Target, a DUF4411 family protein: MAKKIYCIDTSALIAAWYERYKPNRFPKLWDQLDQLVTDGRLVSSTLVLRECNKQRSEELHGWLKPREAMFISPDEAVQLQVDHIVNTYTGLVSAGKQKFQADPFVIALAKVNSYTVITEETGIGSLGKIPGVCNHMKVECINLMQLIDEEDWVLG

Starting binder, a 63-residue minibinder: SQEERNRATVERVVELVYEARRTGDYSPAVAALRELERTSDELLDRVWQEAGKDAVAVFARAV

Backbone model:
């Protein structure tokens, strides 16, 4: 049984760090995420790292900086998939703010490599949101609670 | 005025994005997008708004 490799988006990192799974309250979650990074089982796009550095990033940046190897630059296959995604799911690009977004890059990286997307976005019925686009593209997409269940973690 | 200069910059970069998509020579557009990223999130956002998916595709090659 092959172990899953997860591709985490900006929303999950930001929400976990600052809101739902703050490290001072949930240190074991961050230890387990660190273990996944060390094992090569937690990755993301370099575009997610850029987004995190632009948003609420000083404390989270400290956790991410030693782990920069988890962030993968889009190779040619990922670049082509980004092009496909933005042309097919136009609501994904225009539904957000008037800012550059990492979302197409996360989905593209996961599609090309058969990774499972981790996001805290909701909206599986919306082609303007990561869960909806992933569902349409047959890319597995879970949230952090589902990751905890999938990996069978006990976070005391 | 500063807004007139900003509009001219956005228009020029958007034209570079469309030219890159037409010709397959991404170098000028990539350079311009990287400069905006370094100097002005606001102007980069305006290029994104106007050129949308084409800007995303060009920017993928900048990173």
């Amino acid at each position: 049984m092959a172990k899953k490799i997860y591709c985490i988006d900006t929303s999950a990192l930001i929400a976990a760090w600052y809101e739902r799974y703050k490290p001072n309250r949930f240190p074991k979650l961050w230890d387990q995420l660190d273990q996944l990074v060390t094992d090569g089982r937690l990755v993301s796009s370099t575009l997610v790292l850029r987004e995190c550095n632009k948003q609420r990033s000083e404390e989270l940046h400290g956790w991410l900086k030693p782990r920069e190897a988890m962030f993968i630059s889009p190779d040619e296959a990922v670049q082509l998939q980004v092009d496909h995604i933005v042309n097919t799911y136009t609501g994904l690009v225009s539904a957000g703010k008037q800012k550059f977004q990492a979302d197409p890059f996360v989905i593209a990286l996961a599609k090309v490599n058969s990774y499972t997307v981790i996001t805290e976005e909701t909206g599986i019925g919306s082609l303007g949101k990561i869960p909806g686009v992933c569902n349409h593209m047959k890319v597995e997409c879970i949230n952090l609670m589902q990751l905890i269940d999938e990996e069978d973690w006990v976070l005391g | 005025s500063q807004e007139e200069r900003n509009r001219a910059t956005v228009e020029r970069v958007v034209e570079l994005v469309y030219e890159a998509r037409r010709t397959g020579d991404y170098s000028p557009a990539v350079a311009a997008l990287r400069e905006l990223e370094r100097t002005s999130d606001e102007l980069l956002d305006r290029v994104w708004q106007e050129a949308g998916k084409d800007a995303v595709a060009v920017f993928a090659r900048a990173v």

The target site is mostly helical. It offers nonpolar side chains (L47, V82, V86, V93, F105 and the loop residue P74), charged ones (R50, K54, D83) and polar ones such as Q79 and N87. All structures and binding effects here are predictions; none of these binders has been made or assayed.

Each variant applies swaps to the parent sequence, meaning the best binder so far.

## Variant 1: D41L and R61K

What follows from D41L in binder helix 3 together with R61K in helix 4?

Result: The variant ranks worse. One swap removes a negative charge and the other keeps a positive one, but neither design has a reliable pose, so contacts cannot explain the loss.

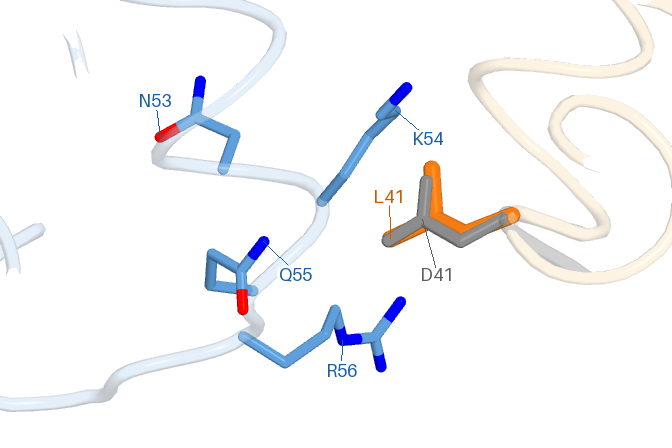
D41L near target N53, K54, Q55 and R56, with the old binder laid onto the new pose (old side chain gray, new one orange, target residues blue). In every panel, a dashed line is a polar contact in that particular model; only those that persist from model to model count as bonds in the text.

## Variant 2: F59L

How does F59L, an aromatic-to-aliphatic swap in helix 4, fare?

Result: It comes out behind in the prediction. The binder's placement is uncertain with either side chain, leaving the cause open.

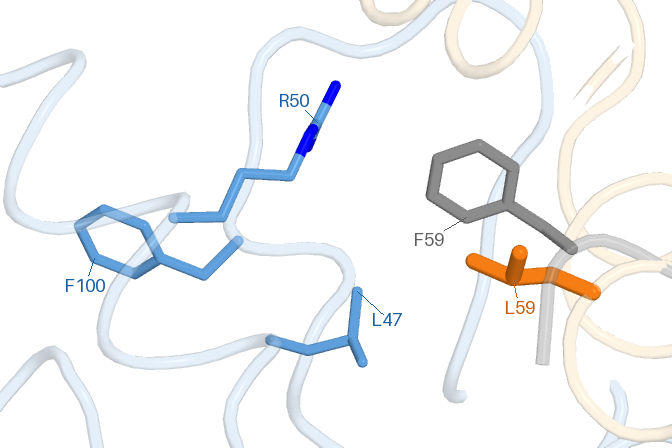
F59L beside target L47, R50 and F100.

## Variant 3: W48L

What happens when W48L shrinks a helix 3 side chain?

Result: Predicted binding is stronger, and W48L enters the parent sequence. The binder now takes a well-defined pose, with L48 against target Q101. The smaller leucine may fit where tryptophan's rigid rings do not.

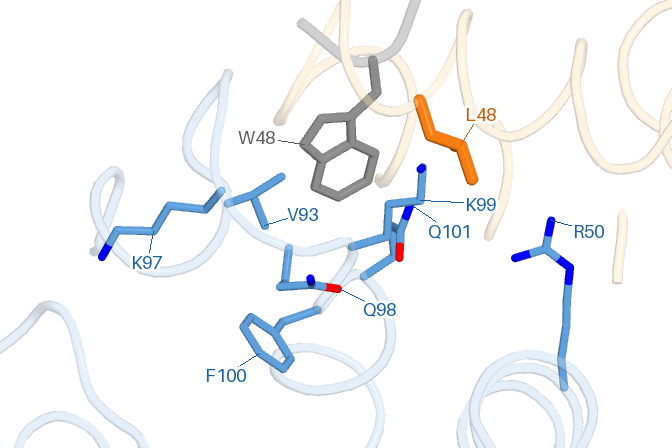
W48L with target R50, V93, F100 and Q101.

## Variant 4: D41I

How does the nonpolar swap D41I in helix 3 compare?

Result: Predicted affinity decreases. In the parent sequence, D41 forms a salt bridge with target R50. Isoleucine cannot pair with that charge, which may be why the pose becomes uncertain.

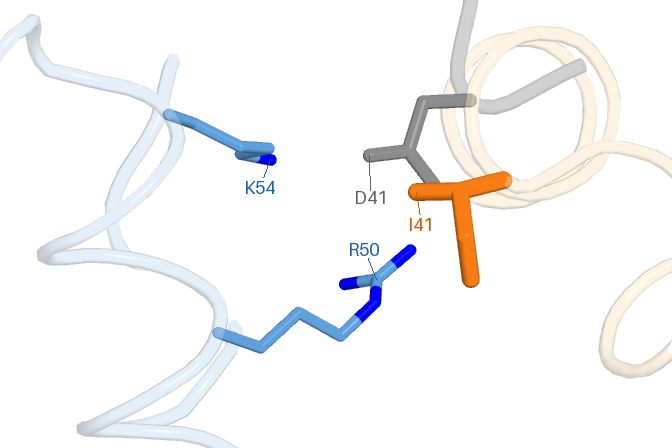
D41I near target R50 and K54.

## Variant 5: L48G and R61Q

What do L48G in helix 3 and R61Q in helix 4 do together?

Result: The pair is inferior by the score and has no dependable pose. Before the swaps, L48 rests against target Q101, while R61 contacts target Q79 and forms a salt bridge with target D83. Glycine removes a side chain and glutamine a charge; either could matter.

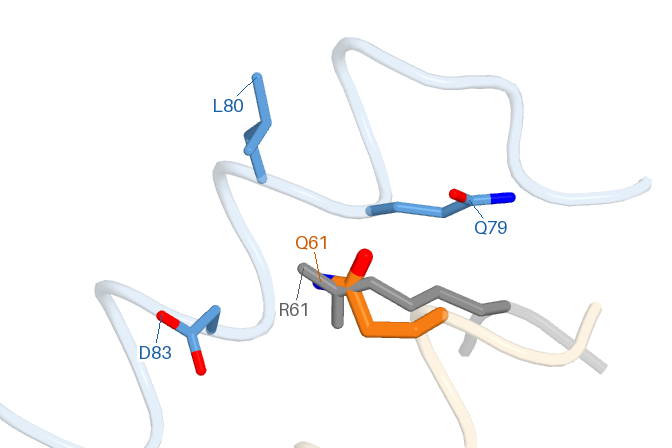
R61Q with target Q79, L80 and D83.

## Variant 6: Y26R and L48K

What is the effect of adding positive charges through Y26R in helix 2 and L48K in helix 3?

Result: The variant ranks far worse and cannot be placed reliably. In the parent sequence, Y26 only grazes target D83, whereas L48 packs against target Q101. A charge may suit that packing poorly, though Y26R could share the blame.

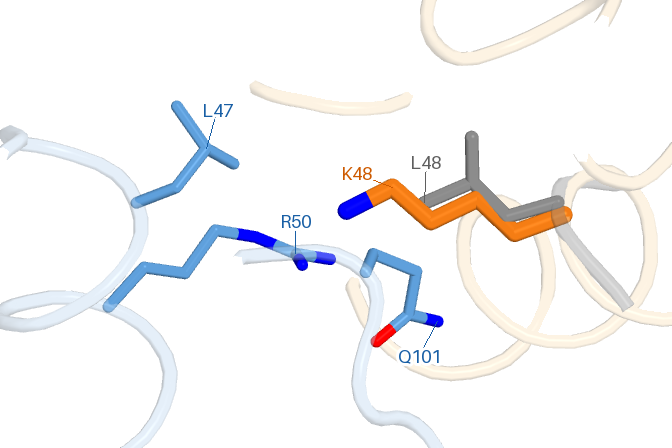
L48K near target L47, R50 and Q101, with the variant laid onto the earlier design's pose.

## Variant 7: D41Y

What does an aromatic ring do in helix 3, as D41Y?

Result: Predicted binding is weaker, and the pose is unresolved. Like leucine and isoleucine, tyrosine lacks the charge for a salt bridge to target R50, suggesting that this position prefers an acid.

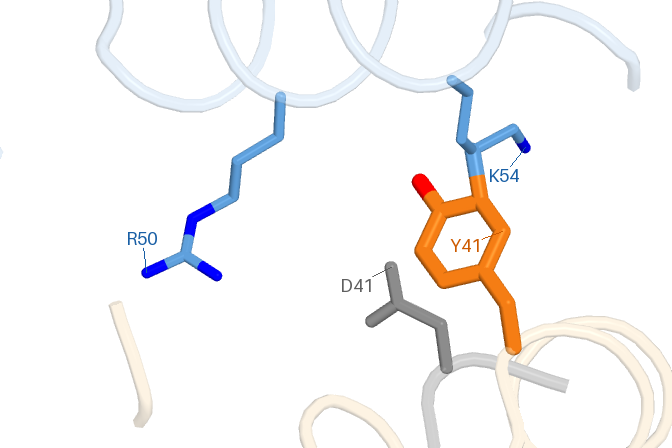
D41Y beside target R50 and K54.

## Variant 8: V56I and A57V

What happens when V56I and A57V enlarge neighbors in helix 4?

Result: The variant comes out far ahead in the prediction, and both swaps are kept. I56 retains valine's contacts with target V93 and F105 and also reaches target F100. V57 packs against target D83, where alanine only brushes target D83 and V86. Elsewhere, binder D41 gains a salt bridge to target K54, and binder L44 loses its packing against target R50. The added carbons probably fill the interface better, but neither swap is tried alone.

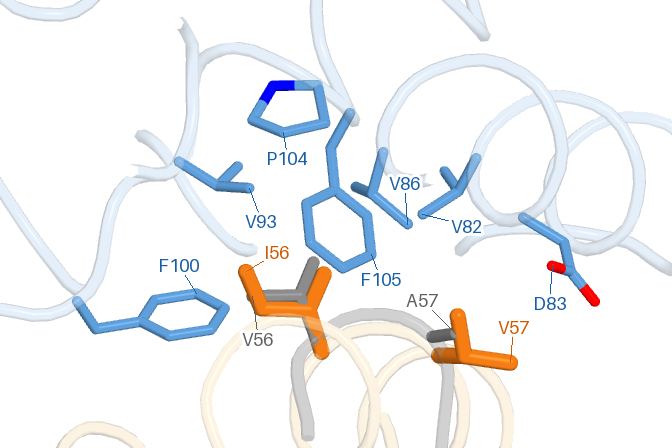
V56I and A57V among target D83, V86, V93, F100 and F105.

## Variant 9: I56A and V57A

How does helix 4 respond to I56A and V57A?

Result: Predicted affinity decreases sharply, and no clear pose remains. Alanine is probably too short to replace I56 against target V93, F100 and F105, or V57 against target D83.

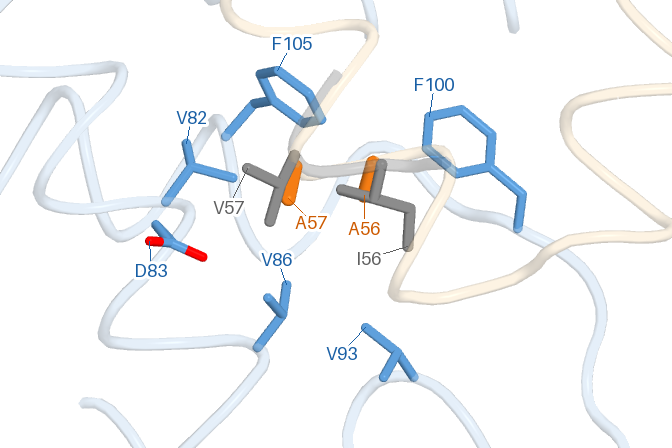
I56A and V57A among target D83, V86, V93, F100 and F105.

## Variant 10: F59I

What does F59I change in helix 4?

Result: This variant is far inferior by the score. F59 lies against target L47, R50 and F100, while I59 merely skims target F105. Isoleucine branches close to the backbone and may have the wrong shape to reach this surface.

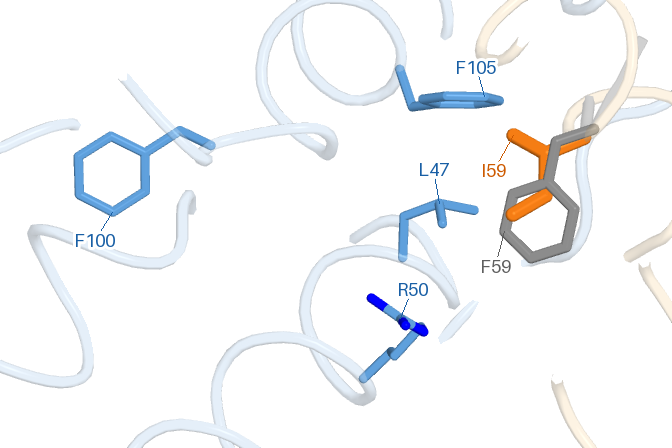
F59I with target L47, R50, F100 and F105.

## Variant 11: A60M and R61F

How do A60M and R61F fare near the end of helix 4?

Result: They come out far behind in the prediction, without a trustworthy pose. In the parent sequence, A60 meets target F105 and R61 meets target Q79. Methionine may crowd a tight space, or phenylalanine may suit its polar neighbor poorly.

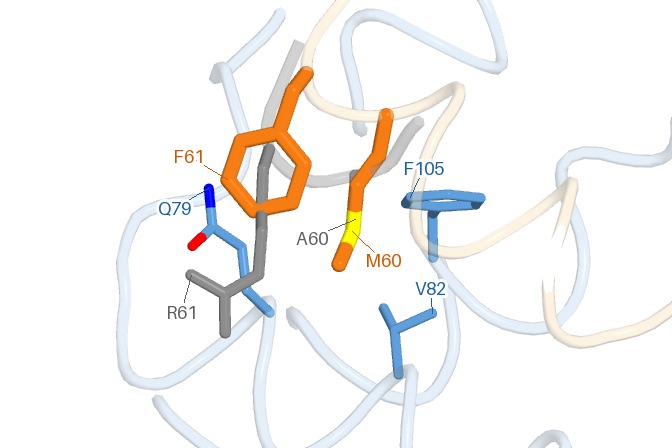
A60M and R61F near target Q79, V82 and F105.

## Variant 12: K53M and V57H

What follows from K53M and V57H, a turn apart in helix 4?

Result: Predicted binding is much weaker, and the placement becomes doubtful. K53 lies against target V86 and hydrogen-bonds to target N87, a bond methionine's side chain cannot donate. Histidine may also be too bulky where V57 meets target D83.

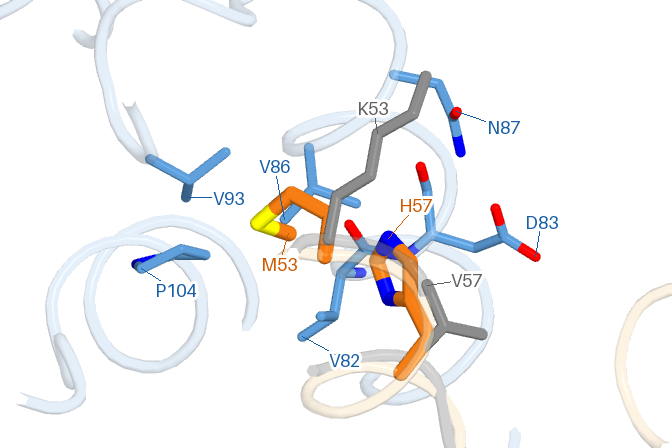
K53M and V57H near target D83, V86 and N87, with the variant laid onto the earlier design's pose.

## Variant 13: L44I and V63A

What do L44I in helix 3 and V63A in the terminal loop do?

Result: The variant ranks worse. Either residue at binder position 44 only grazes target R50. V63 packs against target L47 and P74, whereas alanine just brushes those residues and target S73. That thinner contact is the likelier cause, though it is not isolated.

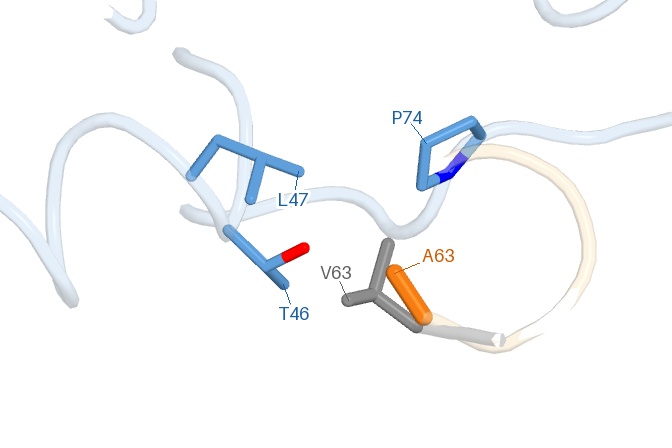
V63A beside target T46, L47 and P74.

## Variant 14: R61S and V63G

How do R61S in helix 4 and V63G at the chain's end compare?

Result: Predicted affinity decreases greatly, and the pose is no longer well defined. These small residues probably cannot replace R61 against target Q79 and V63 against target L47 and P74. Glycine may also loosen the tail.

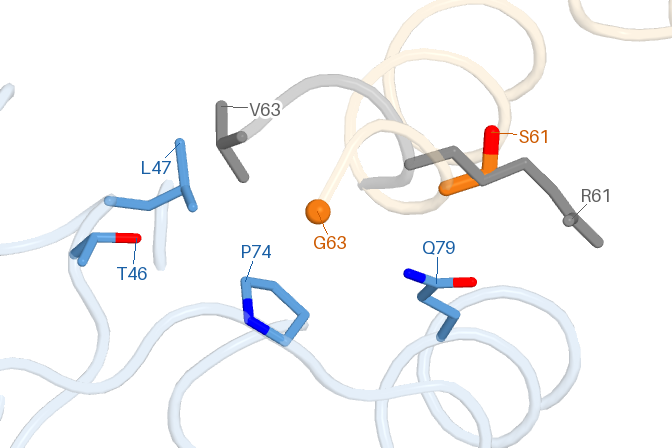
R61S and V63G near target L47, P74 and Q79, with the variant laid onto the earlier design's pose.

## Variant 15: E37I and F59L

What happens when E37I in helix 2 accompanies F59L in helix 4?

Result: The variant is superior by the score and becomes the parent sequence. Neither E37 nor I37 touches the target consistently. L59 keeps the contact with target L47 and trades target R50 and F100 for F105, while binder A60 gains packing against target V82. F59L alone ranks worse in the starting binder, so this gain may reflect E37I, the swaps kept since then, or their combination with leucine.

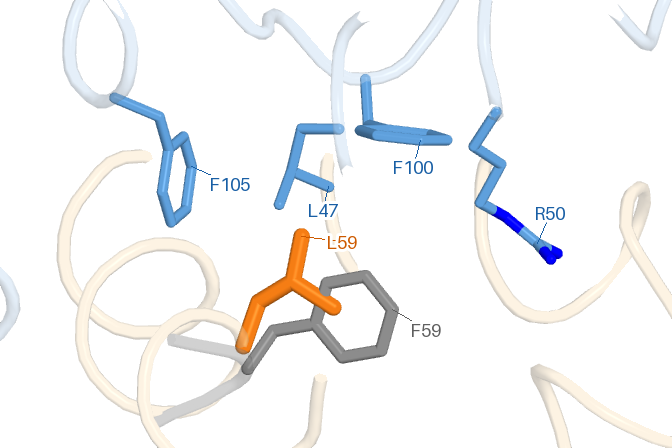
F59L with target L47, R50, F100 and F105.

## Variant 16: I37D and R61H

What is the effect of I37D in helix 2 with R61H in helix 4?

Result: The pair comes out behind in the prediction and is not kept. D37 adds a salt bridge to target R50 where I37 has no lasting contact. H61 preserves arginine's packing against target Q79 and hydrogen-bonds to it, and binder A60 gains a backbone hydrogen bond there too. However, binder L59 loses target F105 and A60 loses target V82. The lost nonpolar packing may outweigh the new polar contacts.

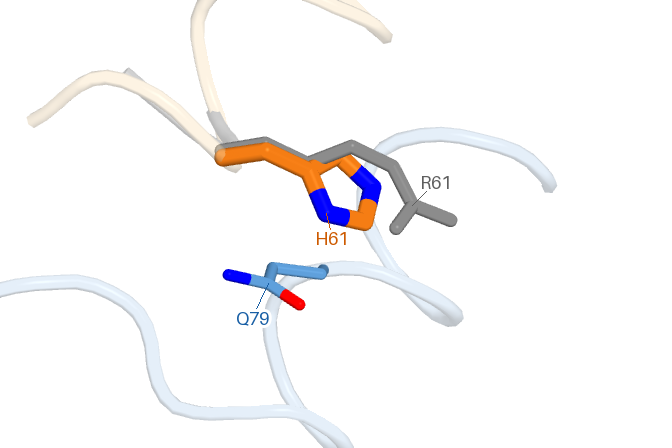
R61H beside target Q79.

## What this target wants

The best design overall is variant 15: SQEERNRATVERVVELVYEARRTGDYSPAVAALRELIRTSDELLDRVLQEAGKDAIVVLARAV

It carries E37I, W48L, V56I, A57V and F59L, ranks far better than the start, and has a confidently predicted interface.

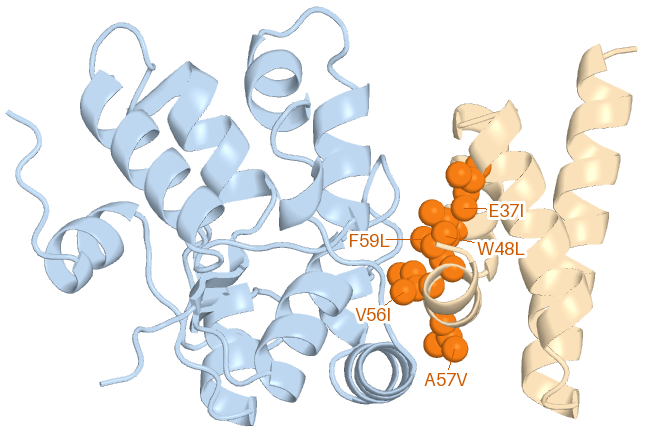
The whole final complex, with the target pale blue, the binder pale orange and side chains that differ from the start as orange spheres.

The predictions favor a closely fitted nonpolar face on binder helix 4: I56 against target V93 and F105, V57 against target D83, L59 against target L47 and F105, and a small A60 against target Q79, V82 and F105. Binder V63 extends this face to target L47 and P74. At binder position 48, leucine is preferred to tryptophan, although it is not among the final contacts.

Around that face, the predictions favor complementary polar residues. Binder D41, D45 and R21 pair with target R50, K54 and D83, respectively, though only D41 is probed by swaps. Binder K53 hydrogen-bonds to target N87, and the long binder R61 lies against target Q79.

The predictions disfavor removing the acid at binder position 41 or placing isoleucine at 59. Paired swaps also argue, less directly, against shrinking 56, 57 or 63, putting large side chains at 57 or 60, using glycine or lysine at 48, replacing R61, and gaining polar contacts at the expense of nonpolar packing.